Mutating a nanobody against peptidase inhibitor I78

The target is peptidase inhibitor I78 from Erythrobacteraceae, possibly one domain of a larger protein. The site is made mostly of strands and loops.

Target sequence: MASTAGNGADRAEAVPPPSNAMVCDAAPAQSFAGRGADQAVGDAILKASGARSLRWGPPNSAWTMDYREDRVNVRYDAQMIITDITCG

Starting nanobody sequence: QVQLVETGGGSVQAGDSLTLSCAASERISSLLSIGWYRQVPGKEREPVAALVIFFNQANYADSVEGRFTISRDNAKNTMYLRMSSLKPEDTAVYYCAADPKDAYGELYDYWGQGTQVTVSS

The two are predicted to dock like this:
């Protein structure tokens, strides 16, 4: 809830890699929805989801219809605000 | 607005390579995305590859990943689709499409005229 704020600027989110890395779970990353899309937020989403890779999806762009269990998908709007975070 | 002109289509044999070009009338760096779609007669148009401009990231359909590569040359305002290991299933009209960095509510795709790719077995 409101207690999700990090500690200081350093290592507040330092977490050991999961033993089964590369399988995406979007639930821990949902708090990033509504944030500005940039590389730092993308790195945080990748880390929180446990995925191997992140795919950005701007509005109305071609979005290929493949599924990958090790990828997190992050869509954003024309104002560069993150709208959807999903696995696949 | 954005005019897109495709070139490079043609007839080839299975296993061959072919490179499509899409020349844009405006700077590609100002777009949200630019990419390729294809359409087989009697079927809906499907996405093939897209370049997410801000993040310089390429997205591909599963059916072409590993065989096709999307790229751009900003100096020439041109996007490319290098198609390798072509299969008869890749036969289609290929369209270049672009989504401007134009705001919300006024976003619309610009499309080229299409270029035919025919792959014989």
């Amino acid at each position: 809830m409101a207690s999700t704020a990090g500690n200081g600027a350093d290592r507040a989110e330092a977490v050991p890699p999961p033993s089964n890395a590369m399988v995406c779970d979007a639930a821990p990353a949902q708090s990033f929805a509504g944030r500005g899309a940039d590389q730092a937020v993308g790195d945080a989403i990748l880390k929180a989801s446990g995925a191997r890779s992140l795919r950005w999806g701007p509005p109305n762009s071609a979005w290929t219809m493949d599924y990958r269990e090790d990828r997190v998908n992050v869509r954003y709007d024309a104002q560069m605000i993150i709208t959807d975070i999903t696995c696949g | 607005q954005v005019q897109l002109v495709e070139t490079g289509g043609g007839s080839v044999q299975a296993g061959d390579s072919l490179t499509l070009s899409c020349a844009a009338s405006e700077r590609i760096s100002s777009l949200l995305s630019i990419g390729w779609y294809r359409q087989v007669p009697g079927k809906e148009r499907e996405p093939v590859a897209a370049l997410v401009i801000f993040f310089n990231q390429a997205n591909y359909a599963d059916s072409v990943e590993g065989r096709f590569t999307i790229s751009r040359d900003n100096a020439k305002n041109t996007m490319y689709l290098r198609m390798s290991s072509l299969k008869p299933e890749d036969t289609a009209v290929y369209y270049c499409a672009a989504d401007p960095k134009d705001a919300y509510g006024e976003l619309y795709d610009y499309w080229g005229q299409g270029t035919q790719v025919t792959v014989s077995s």

Residues are numbered sequentially along each chain, not by an antibody scheme. Nothing here is measured: every structure and every effect on binding is predicted.

The site includes target strand residues R55, W56, Y76 and M80, and a loop running through P58, P59 and N60. Each trial mutates the current lead, the best binder so far, which at first is the starting nanobody.

Trial 1. Binder F55, in CDR2, lies against target A37, D38, W56, Y76 and M80, while binder Y104, in CDR3, touches target Q79. Do F55I and Y104L together strengthen binding? Prediction: No, binding gets weaker. The model finds no reliable pose. Losing two aromatic rings may remove useful packing, but their effects cannot be separated.

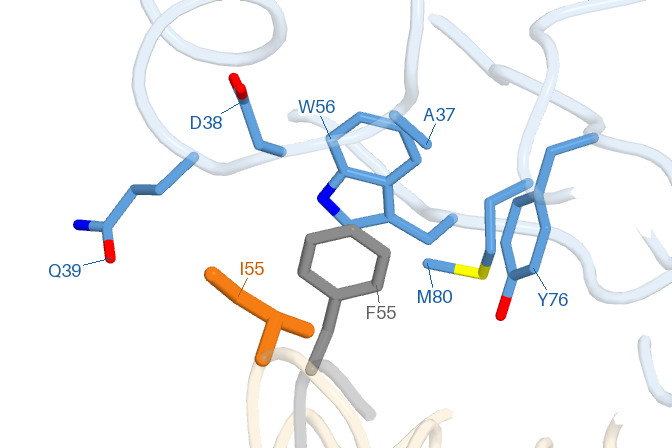
F55I near target W56, Y76 and M80, with the old side chain gray, the new one orange and target residues blue. Here and below, any dashes link polar atoms that lie close in one sampled model; the text goes by what most predictions agree on, which may be fewer bonds.

Trial 2. Binder D99, in CDR3, touches target N60. Should I expect F55I, paired this time with D99F, to boost binding? Prediction: No, expect about the same. Binder I55 reaches only target Q39 and W56, and F99 rests on target N60. Binder V52 and F54 take over contacts with target Y76, A37 and D38, perhaps making up for the missing ring. Neither mutation is kept.

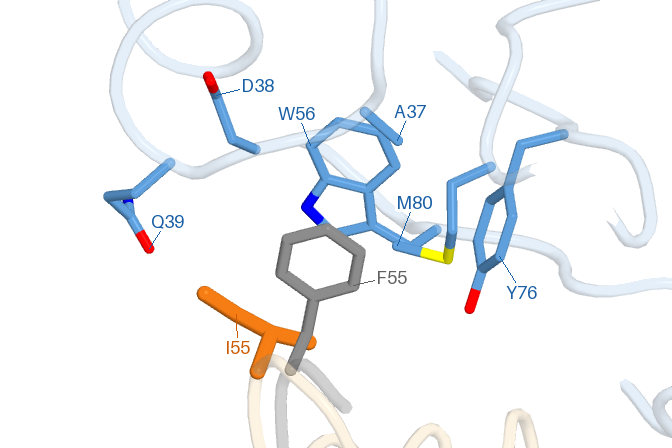
F55I among target A37, D38, Q39, W56, Y76 and M80.

Trial 3. Binder L107, in CDR3, only grazes target N60. What is L107R likely to do to binding? Prediction: Likely nothing. The backbone of R107 hydrogen-bonds to target N60, while binder Y104 leaves target Q79. Gain and loss may cancel, and the lead stands.

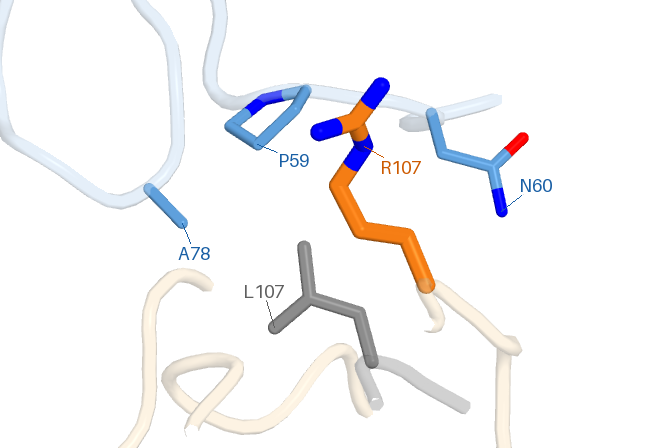
L107R beside target P59, N60 and A78.

Trial 4. Binder N59, in CDR2, leans on target R55 and hydrogen-bonds to the backbone of target W56. Were the binder to carry N59I, how would it fare? Prediction: Likely on par with the current lead, which stays. Isoleucine gives up the hydrogen bond but packs against target R55 and W63, apparently an even trade of polar for nonpolar contact.

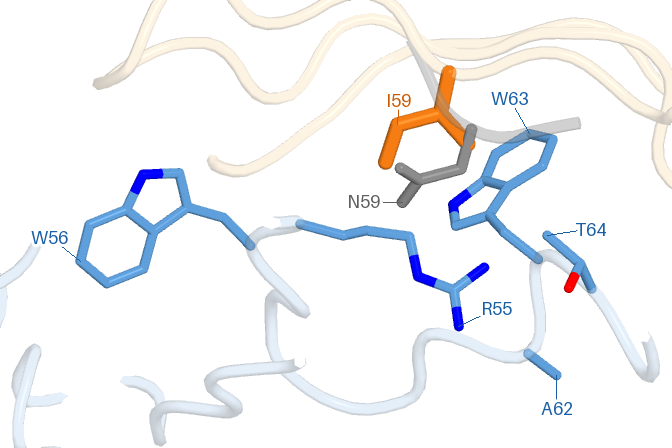
N59I near target R55, W56 and W63.

Trial 5. Binder F55 sits among mostly nonpolar target residues and the acidic target D38. In the model, does F55D tighten or loosen the complex? Prediction: It loosens the complex greatly, leaving no trustworthy pose. Aspartate probably supplies too little packing and brings a negative charge close to another.

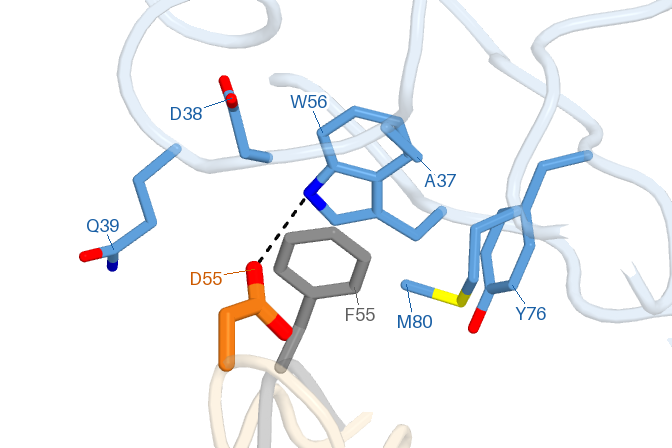
F55D with target D38, W56, Y76 and M80.

Trial 6. Binder F55 and N59 both contact target W56. What do F55Y and N59D do to the strength of the complex? Prediction: They weaken it, and no dependable pose emerges. An added hydroxyl and an added charge could each be costly to bury, but the pair does not show which matters.

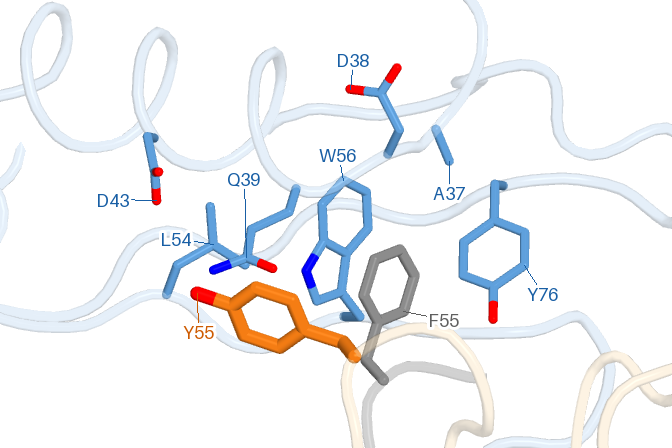
F55Y near target D38, Q39, L54, W56 and Y76.

Trial 7. The same two binder residues also touch target Y76 and M80 (F55) and target R55 (N59). Do F55W and N59T strengthen binding? Prediction: No, binding gets much weaker. The model cannot place the binder with confidence. Tryptophan may fit poorly, and the shorter threonine may miss the target backbone.

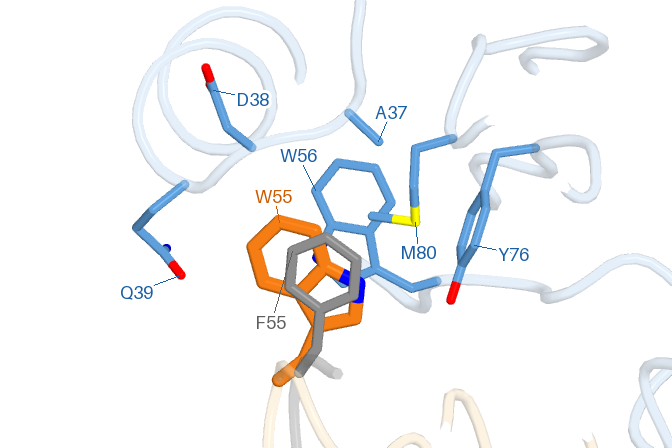
F55W among target A37, D38, W56, Y76 and M80.

Trial 8. Binder Q57, in CDR2, lies along target R55 and W56 and hydrogen-bonds to the W56 backbone; binder D99 touches target N60. Should I expect Q57I with D99N to boost binding? Prediction: No, expect a steep decline, with no convincing pose. Isoleucine's side chain cannot hydrogen-bond to the strand, a plausible cause, though this trial does not isolate it.

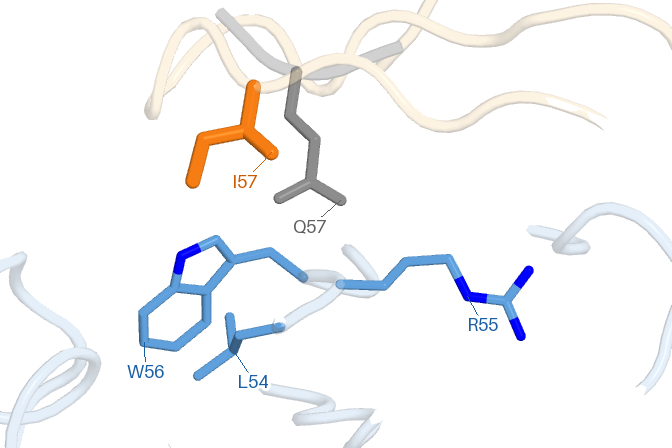
Q57I beside target L54, R55 and W56.

Trial 9. Binder Q57 lies next to the positively charged target R55. What is Q57E likely to do to binding? Prediction: Likely diminish it greatly. The pose becomes uncertain despite the opposite charges. Glutamate keeps glutamine's shape but cannot donate a side-chain hydrogen bond, which suggests the strand needs a donor here.

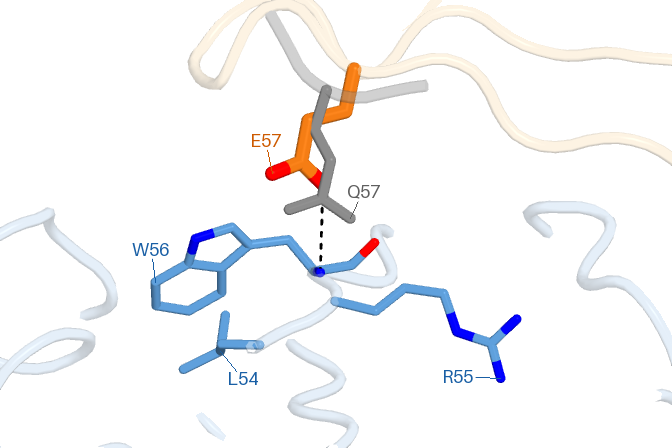
Q57E beside target L54, R55 and W56.

Trial 10. Binder L32, in CDR1, rests on target P59, and binder D99 on target N60. Were the binder to carry L32I and D99N, how would it fare? Prediction: Likely better than the current lead. I32 covers both target P58 and P59, and N99 hydrogen-bonds to the backbone of target N60, although binder Y37 loses target A62. Broader proline packing, the new bond or both may help. Both mutations are carried forward.

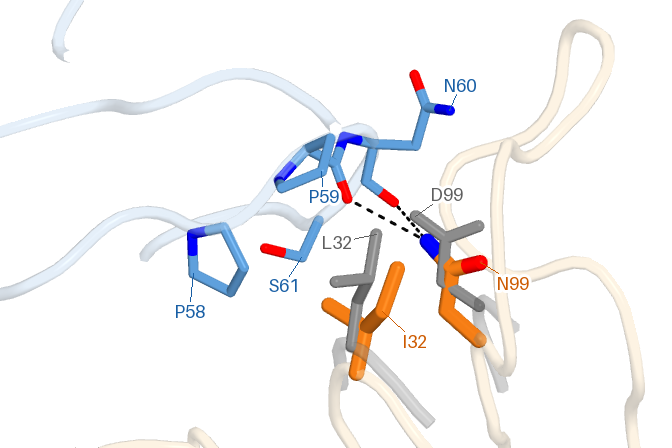
L32I and D99N near target P58, P59, N60 and S61.

Trial 11. Binder I32 now covers the two target prolines, and binder F55 retains its original contacts. In the model, do I32V and F55Y tighten or loosen the complex? Prediction: They loosen it. The binder shifts, moving V32 to target Y76 and M80, and Y55 to target Q39, L54 and W56. Binder Q57 loses a hydrogen bond to the backbone of target L54. Either mutation could be driving the shift.

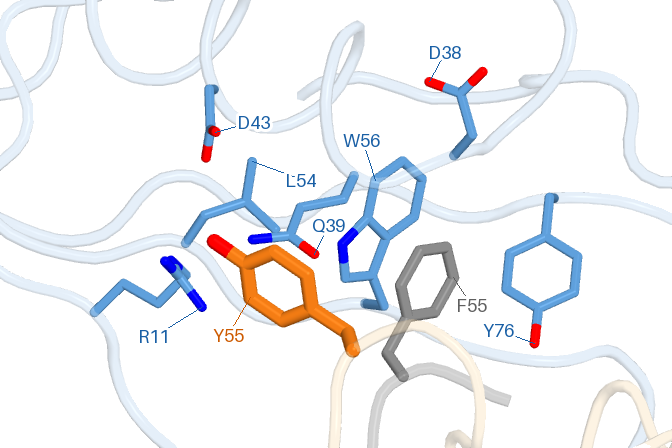
F55Y near target D38, Q39, L54, W56 and Y76.

Trial 12. Binder F54, in CDR2, lies against target M80, and binder I32 against target P58 and P59. What do I32Y and F54N do to the strength of the complex? Prediction: They weaken it. Yet Y32 keeps both prolines and adds target A78, while N54 keeps target M80 and hydrogen-bonds to target Y76. These contacts do not explain the decline.

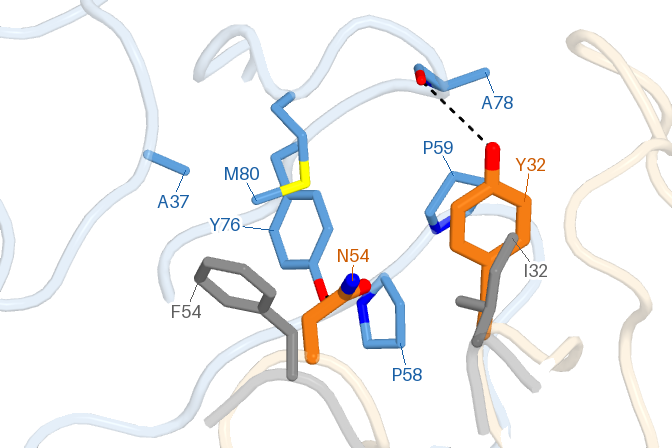
I32Y and F54N with target P58, P59, Y76, A78 and M80.

Trial 13. Binder D109, in CDR3, has no steady contact with the target. Does D109N strengthen binding? Prediction: Yes, it strengthens binding. N109 hydrogen-bonds to the backbone of target N60. Swapping a charged carboxylate for an amide supplies a donor, which probably suits this loop. D109N joins the current lead.

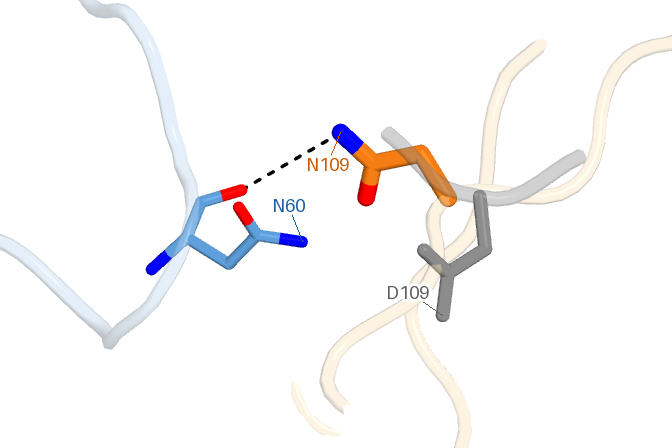
D109N beside target N60.

Trial 14. Binder F55 still spans target A37, D38, W56, Y76 and M80. Should I expect F55W alone to boost binding? Prediction: No, expect a large decline. W55 hydrogen-bonds to target Y76 but loses M80. The binder moves, and its I32 and N99 lose contacts with target P59. The larger ring seems to fit only by disturbing the rest of the interface.

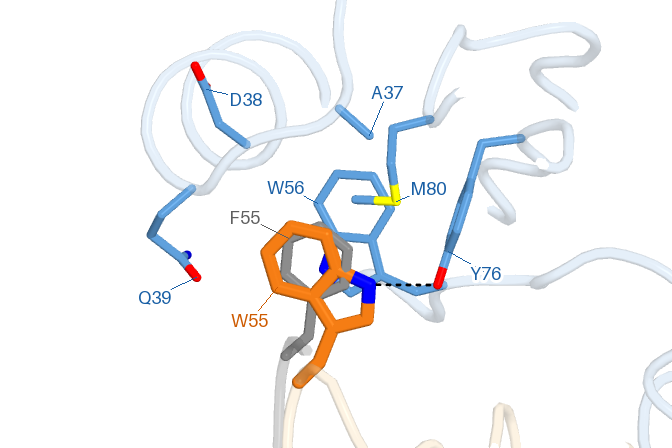
F55W with target A37, D38, W56, Y76 and M80.

Trial 15. The ring of binder F54 touches target M80. What is F54L likely to do to binding? Prediction: Likely diminish it. Leucine still reaches target M80, but binder F55 no longer does. The ring at 54 may help position its neighbor.

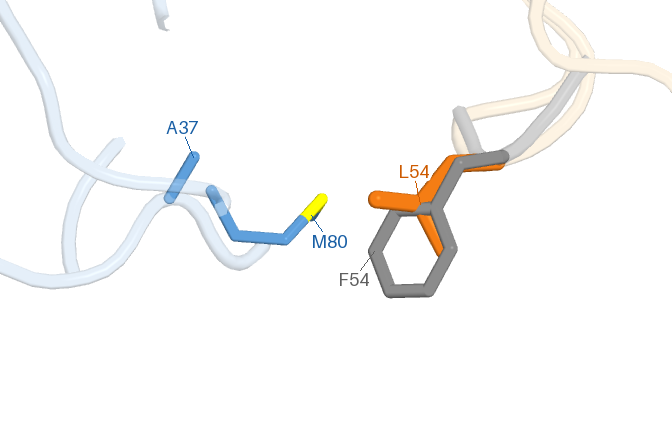
F54L near target A37 and M80.

Trial 16. Binder F55 has two aromatic partners, target W56 and Y76. Were the binder to carry F55L, how would it fare? Prediction: Likely far worse than the current lead, with no credible pose. Leucine is nonpolar too, so the loss probably reflects shape: it lacks the broad, flat ring.

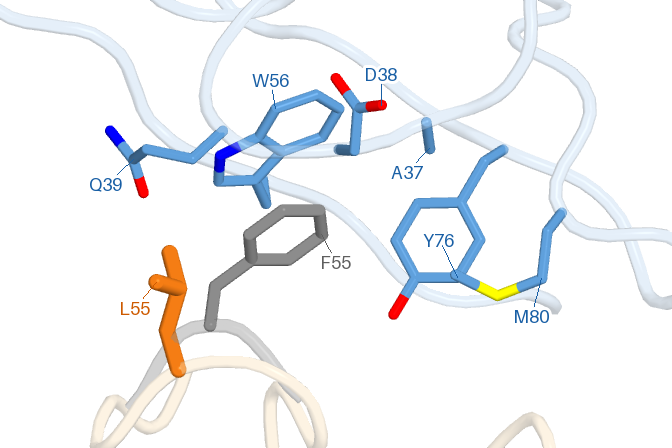
F55L among target A37, D38, W56, Y76 and M80.

Trial 17. Target M80 remains the partner of binder F54. In the model, does F54W tighten or loosen the complex? Prediction: It loosens the complex greatly. W54 keeps target M80, but binder Q57 loses its bond to target L54, and framework residues P47 and A61 leave target T64. The extra bulk may unseat the binder.

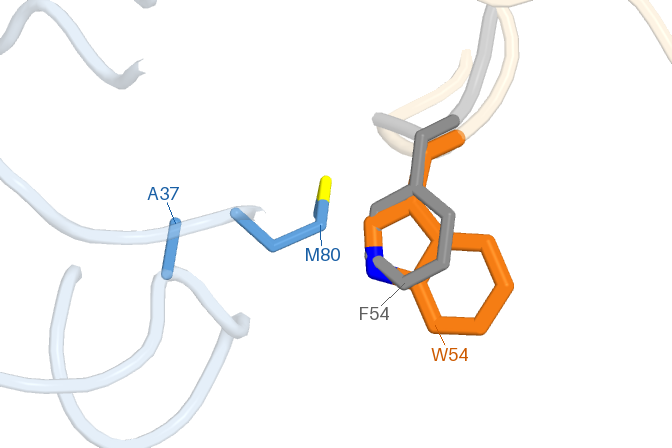
F54W near target A37 and M80.

Trial 18. Binder S33, in CDR1, just brushes target P58, and binder N59 leans on target R55. What do S33A and N59G do to the strength of the complex? Prediction: They weaken it greatly, and no reliable pose remains. Glycine removes a packing side chain and may make CDR2 more flexible, but the lost serine hydroxyl could also matter.

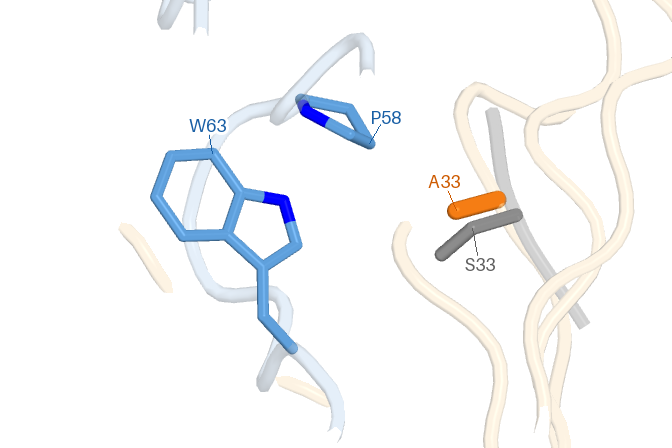
S33A near target P58 and W63.

Trial 19. In the current lead, binder N99 hydrogen-bonds to the backbone of target P59, and binder P100 makes no lasting target contact. Do N99S and P100R strengthen binding? Prediction: Yes, they strengthen it. S99 only skims target P59 and N60, and R100 has no steady partner, but binder K101 now packs against target A78. Replacing the proline may let CDR3 settle differently, though neither mutation is tested alone. Both are kept.

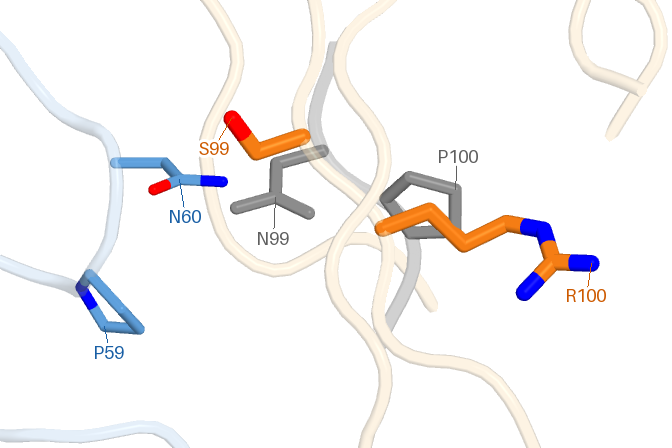
N99S and P100R near target P59 and N60.

The best design overall comes from trial 19 and differs from the start by L32I, D99S, P100R and D109N. It is predicted to bind far better than the start, with moderate confidence in the modelled interface.

Final nanobody sequence: QVQLVETGGGSVQAGDSLTLSCAASERISSLISIGWYRQVPGKEREPVAALVIFFNQANYADSVEGRFTISRDNAKNTMYLRMSSLKPEDTAVYYCAASRKDAYGELYNYWGQGTQVTVSS

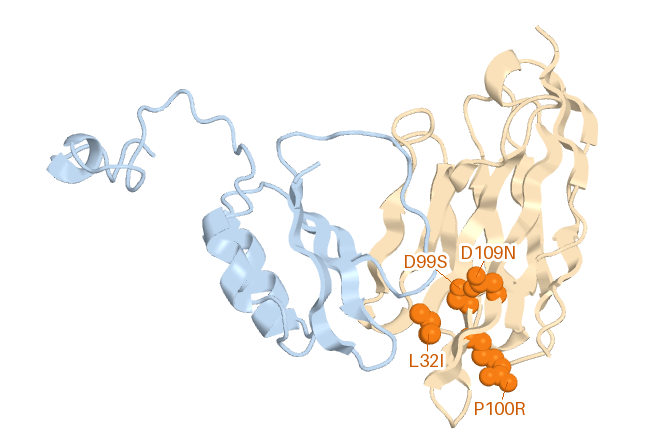
The final complex, with the target pale blue, the binder pale orange and side chains that differ from the start as orange spheres.

What does this target want from a binder? The predictions favor phenylalanine at binder 55, against target W56, Y76 and M80, and another at 54. They disfavor leucine and tryptophan at either position, and aspartate at 55. Tyrosine at 55 appears only in weaker pairs, and isoleucine there breaks even only alongside D99F. Along the target strand, they favor glutamine at binder 57, bonding to the L54 and W56 backbone, and argue against glutamate. Binder 59, against target R55, tolerates asparagine or isoleucine.

At the target's P58–N60 loop, the predictions favor a neutral amide over an acid at binder 109. Isoleucine at 32, a small neutral polar residue at 99 and arginine at 100 are supported only in combination. In the final model, binder K101 and L107 reach target A78, while framework P47 and A61 rest on target T64, and D62 and E65 form salt bridges with target R68. Above all, the predictions favor preserving the fit of CDR2 while refining the residues that face the target loop.